# Designing a nanobody against a Psychrobacter OmpA family protein

The target is an OmpA family protein, or possibly one domain of it, from an unclassified Psychrobacter.

Target sequence: MIKLNPCCQIRRYYNLGDKPVTITGHTDNVGNPTANLALSNDRAEAVKQYLIGRNIDATRLSTTGKGDADPIASNDNEEGRTRNRRIEFTLEE

Starting nanobody, numbered sequentially along the chain: QVQLQESGGGLVQAGGSLRLSCAASGNTFGIDYMGWYRQAPGKERELVAGITSSGRRIYADSVKGRFTISRDNAKNTVYLQMNSLKPEDTAVYYCAVEPLSRFPSFNTERYWGQGTQVTVSS

Computed backbone of the complex, before any changes:
């Protein structure tokens, strides 16, 4: 199977062109809020570094972490916790 | 599909030390976060320590100064050095890893080990 070129696919899929983008990390609620905030910040930064390595301009990328503060699913089962452990991309206005 | 193998658990007297190891194998591409969690009988699983590929370390307050997390990225292995052990540290200790990269959503799926028992006697 031919592996896809991640740089081109990431730009096309996320519509990252030349626009400013905020990368937001999220966790589930396992652990404590302070640790989860730090982890979410580190995950967002790791994604930024990955994108820089794939030739996306660092000056367009901002990172933030929300820890476990913004769940999109229940934290009471593994399915919901998996959905909460996510990275979101937000285009700046 | 990541497989995790914990080792190093056991029975130790209070004040003693143990070193836990967890090796990741299988589809280990892009592992970023590795961590140790524990669950005592009748309690919720809690974070003990975590470490990212950049070396950022996070500890639960109850273990700061006594436990040290480290990793060997070439071996995809995380370690937990546990010193000055107390009876309240008795729990099953679980290794967890979160790979960073699965295009297109940067999958944050967490994989868990089977756990290793740590028992600290008074």
């Amino acid at each position: 199977m031919i592996k896809l070129n991640p740089c081109c696919q990431i730009r096309r899929y996320y519509n990252l062109g030349d626009k400013p983008v905020t990368i937001t990390g999220h966790t589930d609620n396992v652990g404590n809020p302070t640790a989860n905030l730090a982890l979410s910040n580190d995950r967002a930064e790791a994604v930024k570094q990955y994108l820089i390595g794939r030739n996306i301009d660092a000056t367009r990328l901002s990172t933030t972490g929300k820890g476990d503060a913004d769940p999109i699913a229940s934290n009471d089962n593994e399915e919901g916790r998996t959905r909460n452990r996510r990275i979101e991309f937000t285009l700046e206005e | 599909q990541v497989q995790l193998q914990e080792s190093g658990g056991g029975l130790v007297q209070a004040g003693g030390s143990l070193r836990l190891s967890c090796a990741a194998s299988g589809n280990t591409f892009g592992i970023d976060y590795m961590g140790w969690y524990r669950q005592a009988p009748g309690k919720e699983r809690e974070l003990v320590a975590g470490i990212t590929s950049s070396g950022r370390r996070i500890y639960a307050d109850s273990v700061k100064g006594r436990f040290t997390i480290s990793r060997d990225n070439a071996k995809n292995t995380v370690y937990l050095q546990m010193n000055s052990l107390k009876p309240e540290d008795t729990a099953v200790y679980y290794c967890a890893v979160e790979p960073l990269s699965r295009f297109p959503s940067f999958n944050t799926e967490r994989y868990w080990g089977q756990g290793t028992q740590v028992t600290v006697s008074s």

All structures and binding effects here come from computational prediction, not from experiments.

## CDR3 and CDR2 side chains

**Problem 1.** The starting nanobody has no reliable pose, so its CDR3 residues Glu98 and Pro99 have no assignable contacts. What does E98D+P99R do?

Solution. It is expected to enhance affinity and becomes the current lead. Asp98 packs and forms a salt bridge with target Arg43, while Arg99 finds no stable partner. The charge pair may anchor the loop, but neither substitution is tested alone.

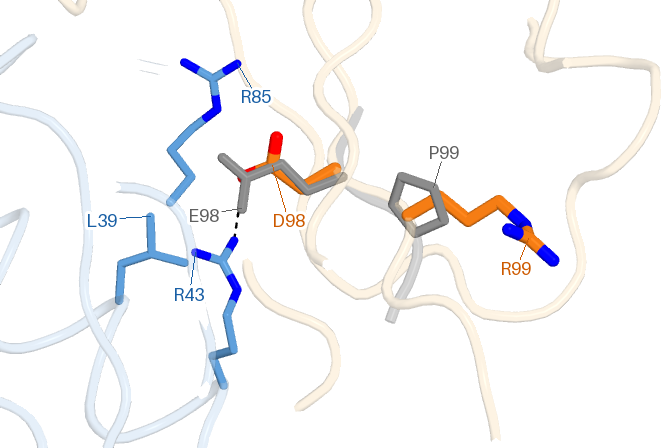
E98D+P99R near target Leu39, Arg43 and Arg85, with old side chains gray, new ones orange and target residues blue. Dashes in these pictures mark polar contacts in a single prediction; the description keeps to bonds found in a majority of the models.

Problem 2. The binder's Arg110, in CDR3, rests against target Arg85 despite their like charges. How does R110L fare?

Solution. Predicted affinity falls sharply, and the pose becomes uncertain. Arginines can stack despite their charge, so leucine may remove useful packing or support for the loop.

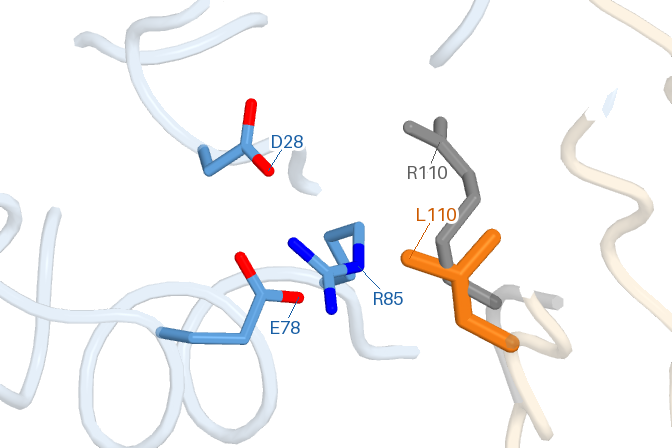
R110L with target Asp28, Glu78 and Arg85.

Problem 3. In CDR2, Thr52 packs and hydrogen-bonds with target Asp42. What follows from T52A?

Solution. Affinity is expected to stay about level. Ala52 only grazes Asp42, and binder Phe106 leaves target Leu51. Other CDR2 contacts with Asp42 may compensate.

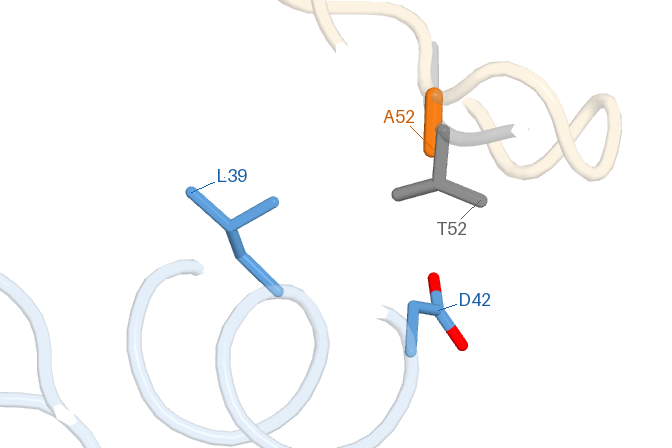
T52A with target Leu39 and Asp42.

Problem 4. In CDR3, Leu100 brushes target Val47, and Arg110 lies against target Arg85. What about L100R+R110T?

Solution. The pair is expected to reduce affinity, and no dependable pose remains. Losing Arg110 could again be responsible, though a new charge beside hydrophobic Val47 may also matter.

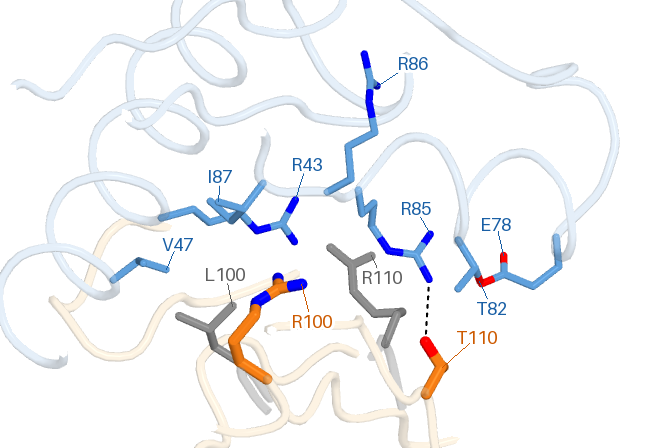
L100R+R110T with target Arg43, Val47 and Arg85 among the surrounding residues.

## Along the target's helices

Problem 5. CDR2's Ile58 sits against target Ala35, while CDR3's Ser105 has no lasting contact. What does I58Y+S105V change?

Solution. Predicted affinity hardly moves. Tyr58 covers target Ala35, Ala38 and Leu39 and hydrogen-bonds to the Leu39 backbone. Val105 meets target Tyr13, the backbones of binder residues 105 and 106 bond to target Tyr14, and binder Thr108 reaches target Arg43. However, binder Thr52 and Arg56 lose contacts with target Asp42, perhaps cancelling the gains.

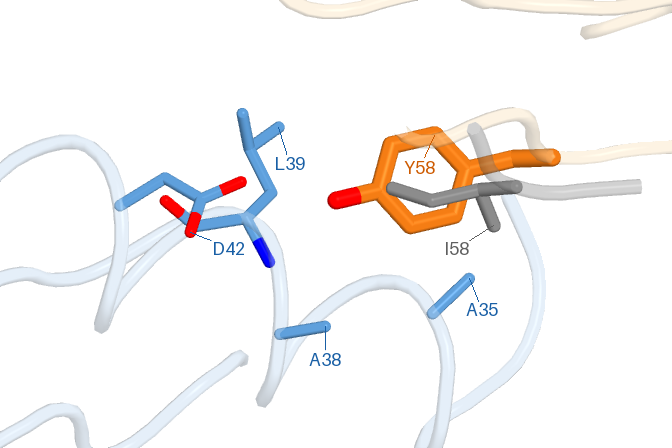
I58Y with target Ala35, Ala38, Leu39 and Asp42.

Problem 6. Arg56 in CDR2 packs and forms a salt bridge with target Asp42, and Arg102 in CDR3 has no consistent partner. How does R56I+R102V compare?

Solution. No real change in affinity is expected. Ile56 keeps the packing without the salt bridge, and Val102 meets target Tyr50. The bridge may be dispensable, or its loss offset.

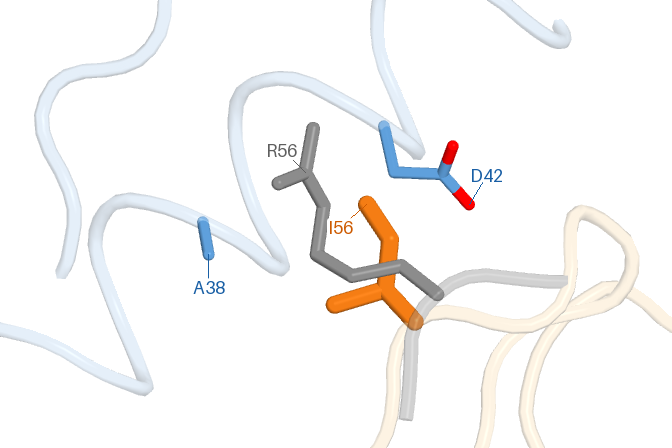
R56I with target Ala38 and Asp42.

Problem 7. CDR2's Ser54 hydrogen-bonds to target Asp42. What happens with S54E?

Solution. The prediction is for similar affinity. Glu54 makes no persistent contact, and binder Thr52 also loses its hydrogen bond to Asp42. These bonds seem to contribute little, perhaps because water competes for them.

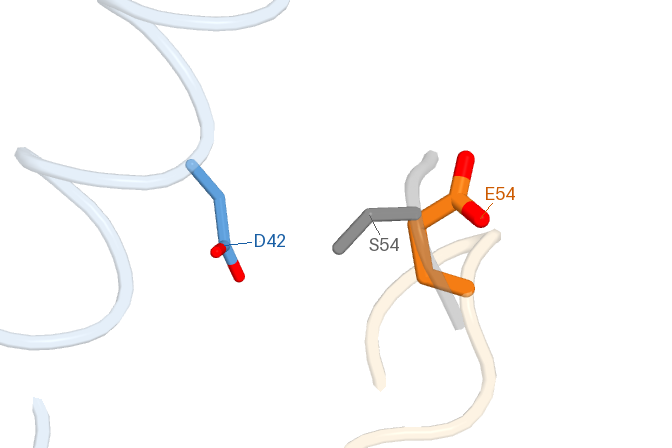
S54E with target Asp42.

Problem 8. The binder's Arg102 still lacks a regular partner. What does R102V do alone?

Solution. Expected affinity is essentially unchanged, although the pose shifts. Val102 packs against target Pro6 and Tyr50, binder Phe106 gains target Ile10, and binder Thr108 gains target Arg43. Binder Arg56 stops packing on target Asp42, so contacts appear to be traded.

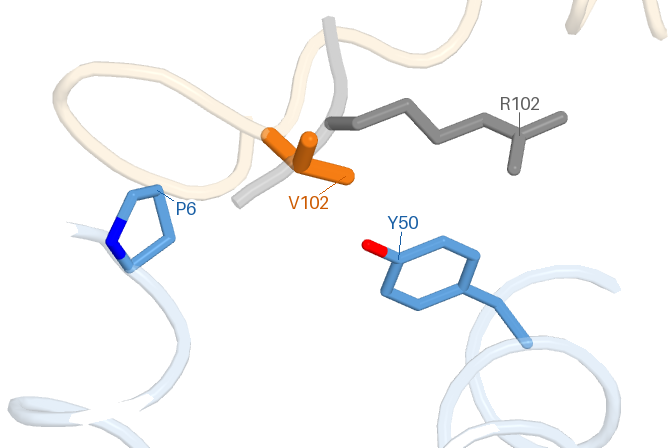
R102V with target Pro6 and Tyr50.

Problem 9. Phe103 in CDR3 lies against target Pro6 and Tyr50. What is the effect of F103W?

Solution. Modelled affinity stays much the same. Trp103 touches target Ile10, Arg11, Tyr14, Tyr50, Leu51 and Arg54, and binder Pro104 reaches target Cys7. The contacts do not explain why this broader coverage brings no benefit.

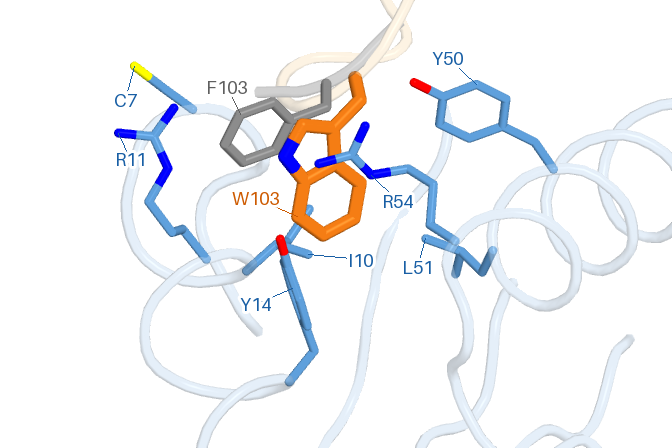
F103W with target Cys7, Ile10, Arg11, Tyr14, Tyr50, Leu51 and Arg54.

Problem 10. CDR1's Asp32 forms a salt bridge with target Arg43. How does D32N fare?

Solution. It is expected to leave affinity about the same. Asn32 only skims target Arg43 and Ala46. Binder Asp98 stops packing on Arg43, and binder Arg110 brings its like charge close. Asp98's charge may be enough here.

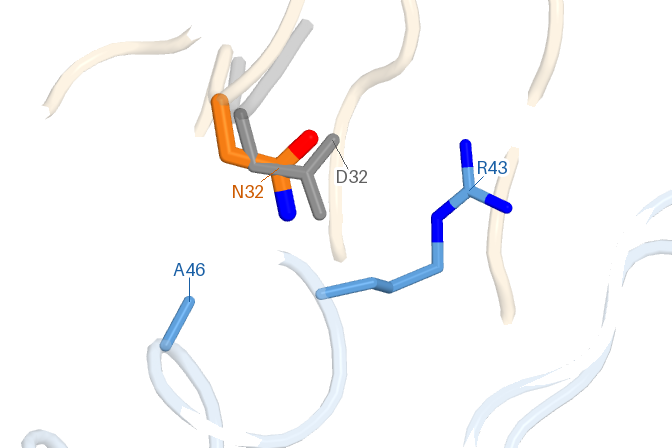
D32N with target Arg43 and Ala46.

## Around target Arg85 and Leu39

Problem 11. Thr108 in CDR3 packs against target Arg85. What does T108Y do?

Solution. This trial is expected to enhance affinity greatly and supplies the current lead. Tyr108 packs against target Arg43, Arg85 and Ile87, and its backbone hydrogen-bonds with Arg85, including main chain to main chain. Binder Phe106 pairs backbones with Ile87, and binder Asn107 bonds to the backbones of target Thr82 and Arg85.

Binder Asp98 and Phe106 lose packing on target Arg43 and Leu51, respectively. The ring probably fills the space between helix and strand, holding CDR3 along the strand's edge.

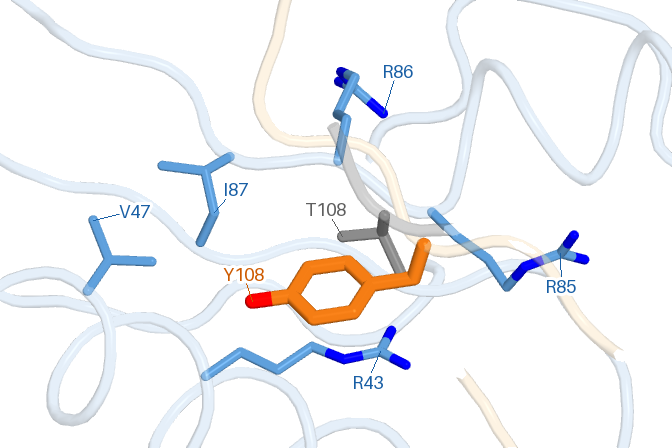
T108Y with target Arg43, Val47, Arg85, Arg86 and Ile87.

Problem 12. The binder's Asn107 bonds to the target backbone at Thr82 and Arg85, and its Tyr108 contacts target Arg43, Arg85 and Ile87. What comes of N107D+Y108G?

Solution. A large loss of affinity is predicted. Gly108 keeps the backbone bonds to Arg85 but none of the packing, and Asp107 only grazes target residues 85 to 87. Binder Phe106 loses its bond to Ile87, and binder Arg102 loses packing it has acquired on target Tyr50. Either substitution could contribute, since glycine removes the ring and aspartate's side chain cannot donate hydrogen bonds as asparagine's does.

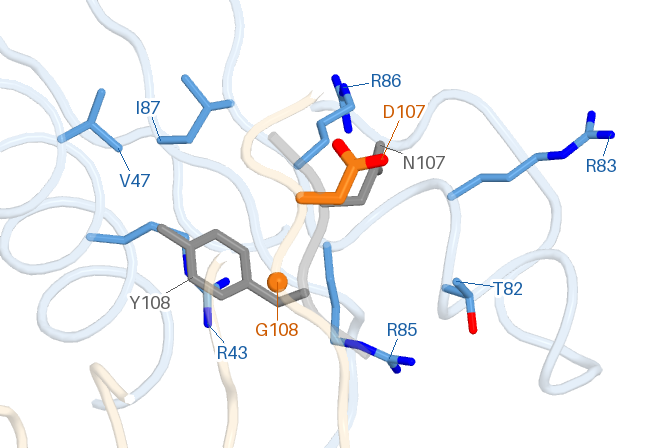
N107D+Y108G with target Arg43, Thr82, Arg85 and Ile87 among the surrounding residues.

Problem 13. CDR3's Ser105 now brushes target Tyr14. What about S105T?

Solution. Affinity is expected to hold steady. Thr105 has no stable contact, suggesting that this position is peripheral.

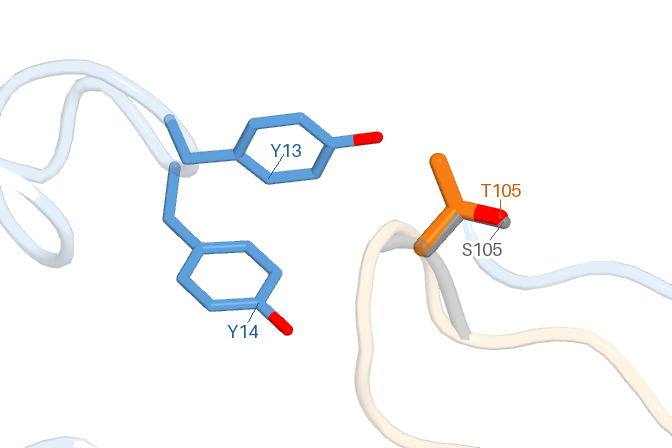
S105T with target Tyr13 and Tyr14.

Problem 14. Tyr33 in CDR1 rests on target Leu39. How does Y33A compare?

Solution. Alanine is expected to reduce affinity. It makes only glancing contact with target Leu39 and Arg43, and is probably too small to cover the hydrophobic leucine.

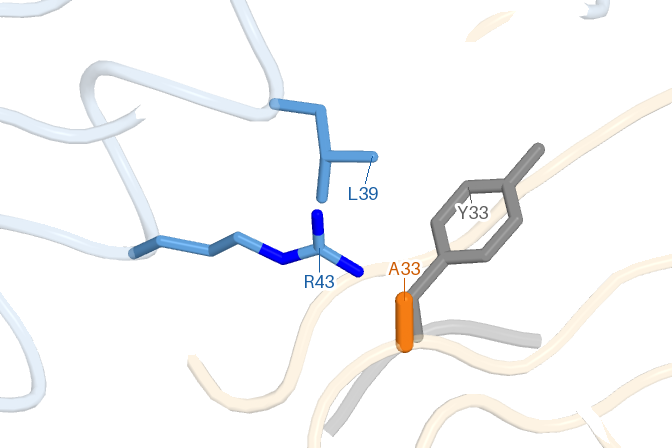
Y33A with target Leu39 and Arg43.

Problem 15. CDR3's Glu109 lightly touches target Arg85. What follows from E109Y?

Solution. Predicted affinity rises, and this variant becomes the current lead. Tyr109 packs against target Thr82, plausibly offering more useful surface than the loosely engaged glutamate.

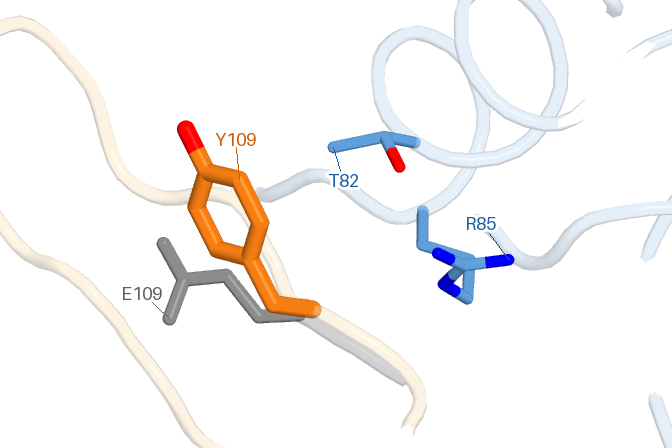
E109Y with target Thr82 and Arg85.

Problem 16. The binder's Asp98 forms a salt bridge with target Arg43, and its Tyr108 packs against target Arg43, Arg85, Arg86 and Ile87. What does D98E+Y108A do?

Solution. The pair is expected to reduce affinity substantially. Glu98 keeps the salt bridge, and Ala108 keeps the backbone bonds but packs only on Arg85. Binder Phe106 loses its bond to Ile87, while binder Leu100 gains target Arg43 and binder Phe103 gains target Gln9 and Ile10. Losing the ring is a likely cause, as in trial 12, although neither trial isolates it.

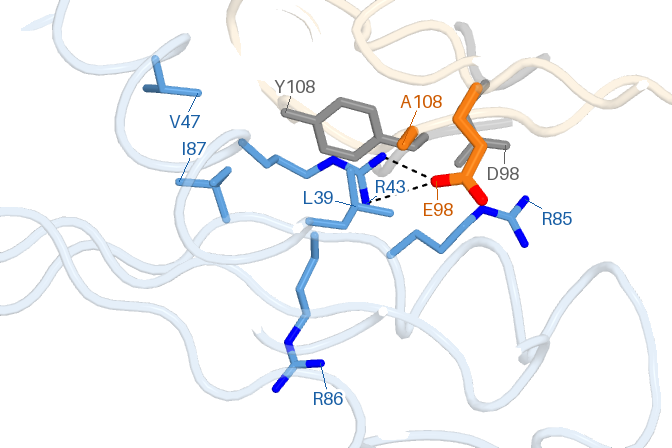
D98E+Y108A with target Leu39, Arg43, Val47, Arg85, Arg86 and Ile87.

## What this target wants from a binder

The best design carries E98D+P99R+T108Y+E109Y. Its modelled interface is confident, and its expected affinity is far above the starting nanobody's.

Final sequence: QVQLQESGGGLVQAGGSLRLSCAASGNTFGIDYMGWYRQAPGKERELVAGITSSGRRIYADSVKGRFTISRDNAKNTVYLQMNSLKPEDTAVYYCAVDRLSRFPSFNYYRYWGQGTQVTVSS

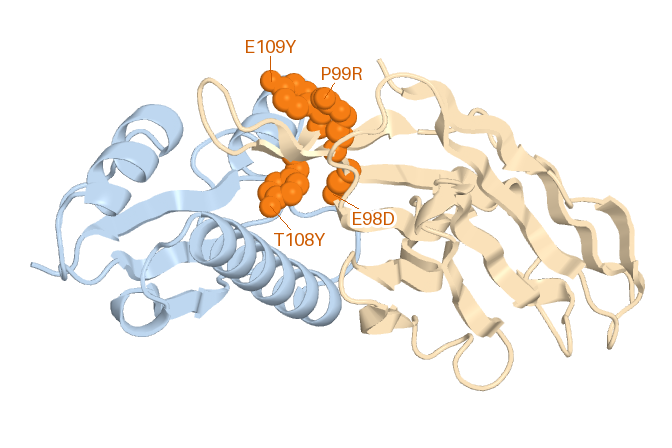
The final complex, with the target pale blue, the binder pale orange and side chains that differ from the start as orange spheres.

The predictions favor a CDR3 that pairs its backbone with target Arg85 and Ile87, supported by tyrosine at binder position 108. Beside it, binder Phe106 covers target Val47, Ile87 and Phe89, Asn107 offers hydrogen bonds to the target backbone, and Tyr109 rests on target Thr82. They also favor an aromatic at binder position 33 over target Leu39, arginine at 110, and aspartate at 98 facing target Arg43, although that last substitution is never isolated.

Individual polar contacts from CDR2 to target Asp42 appear replaceable, and extra packing near target Tyr50 brings no predicted gain. The changes to avoid, on these predictions, are shrinking binder Tyr108 or Tyr33 and removing Arg110 merely because it sits beside another positive charge.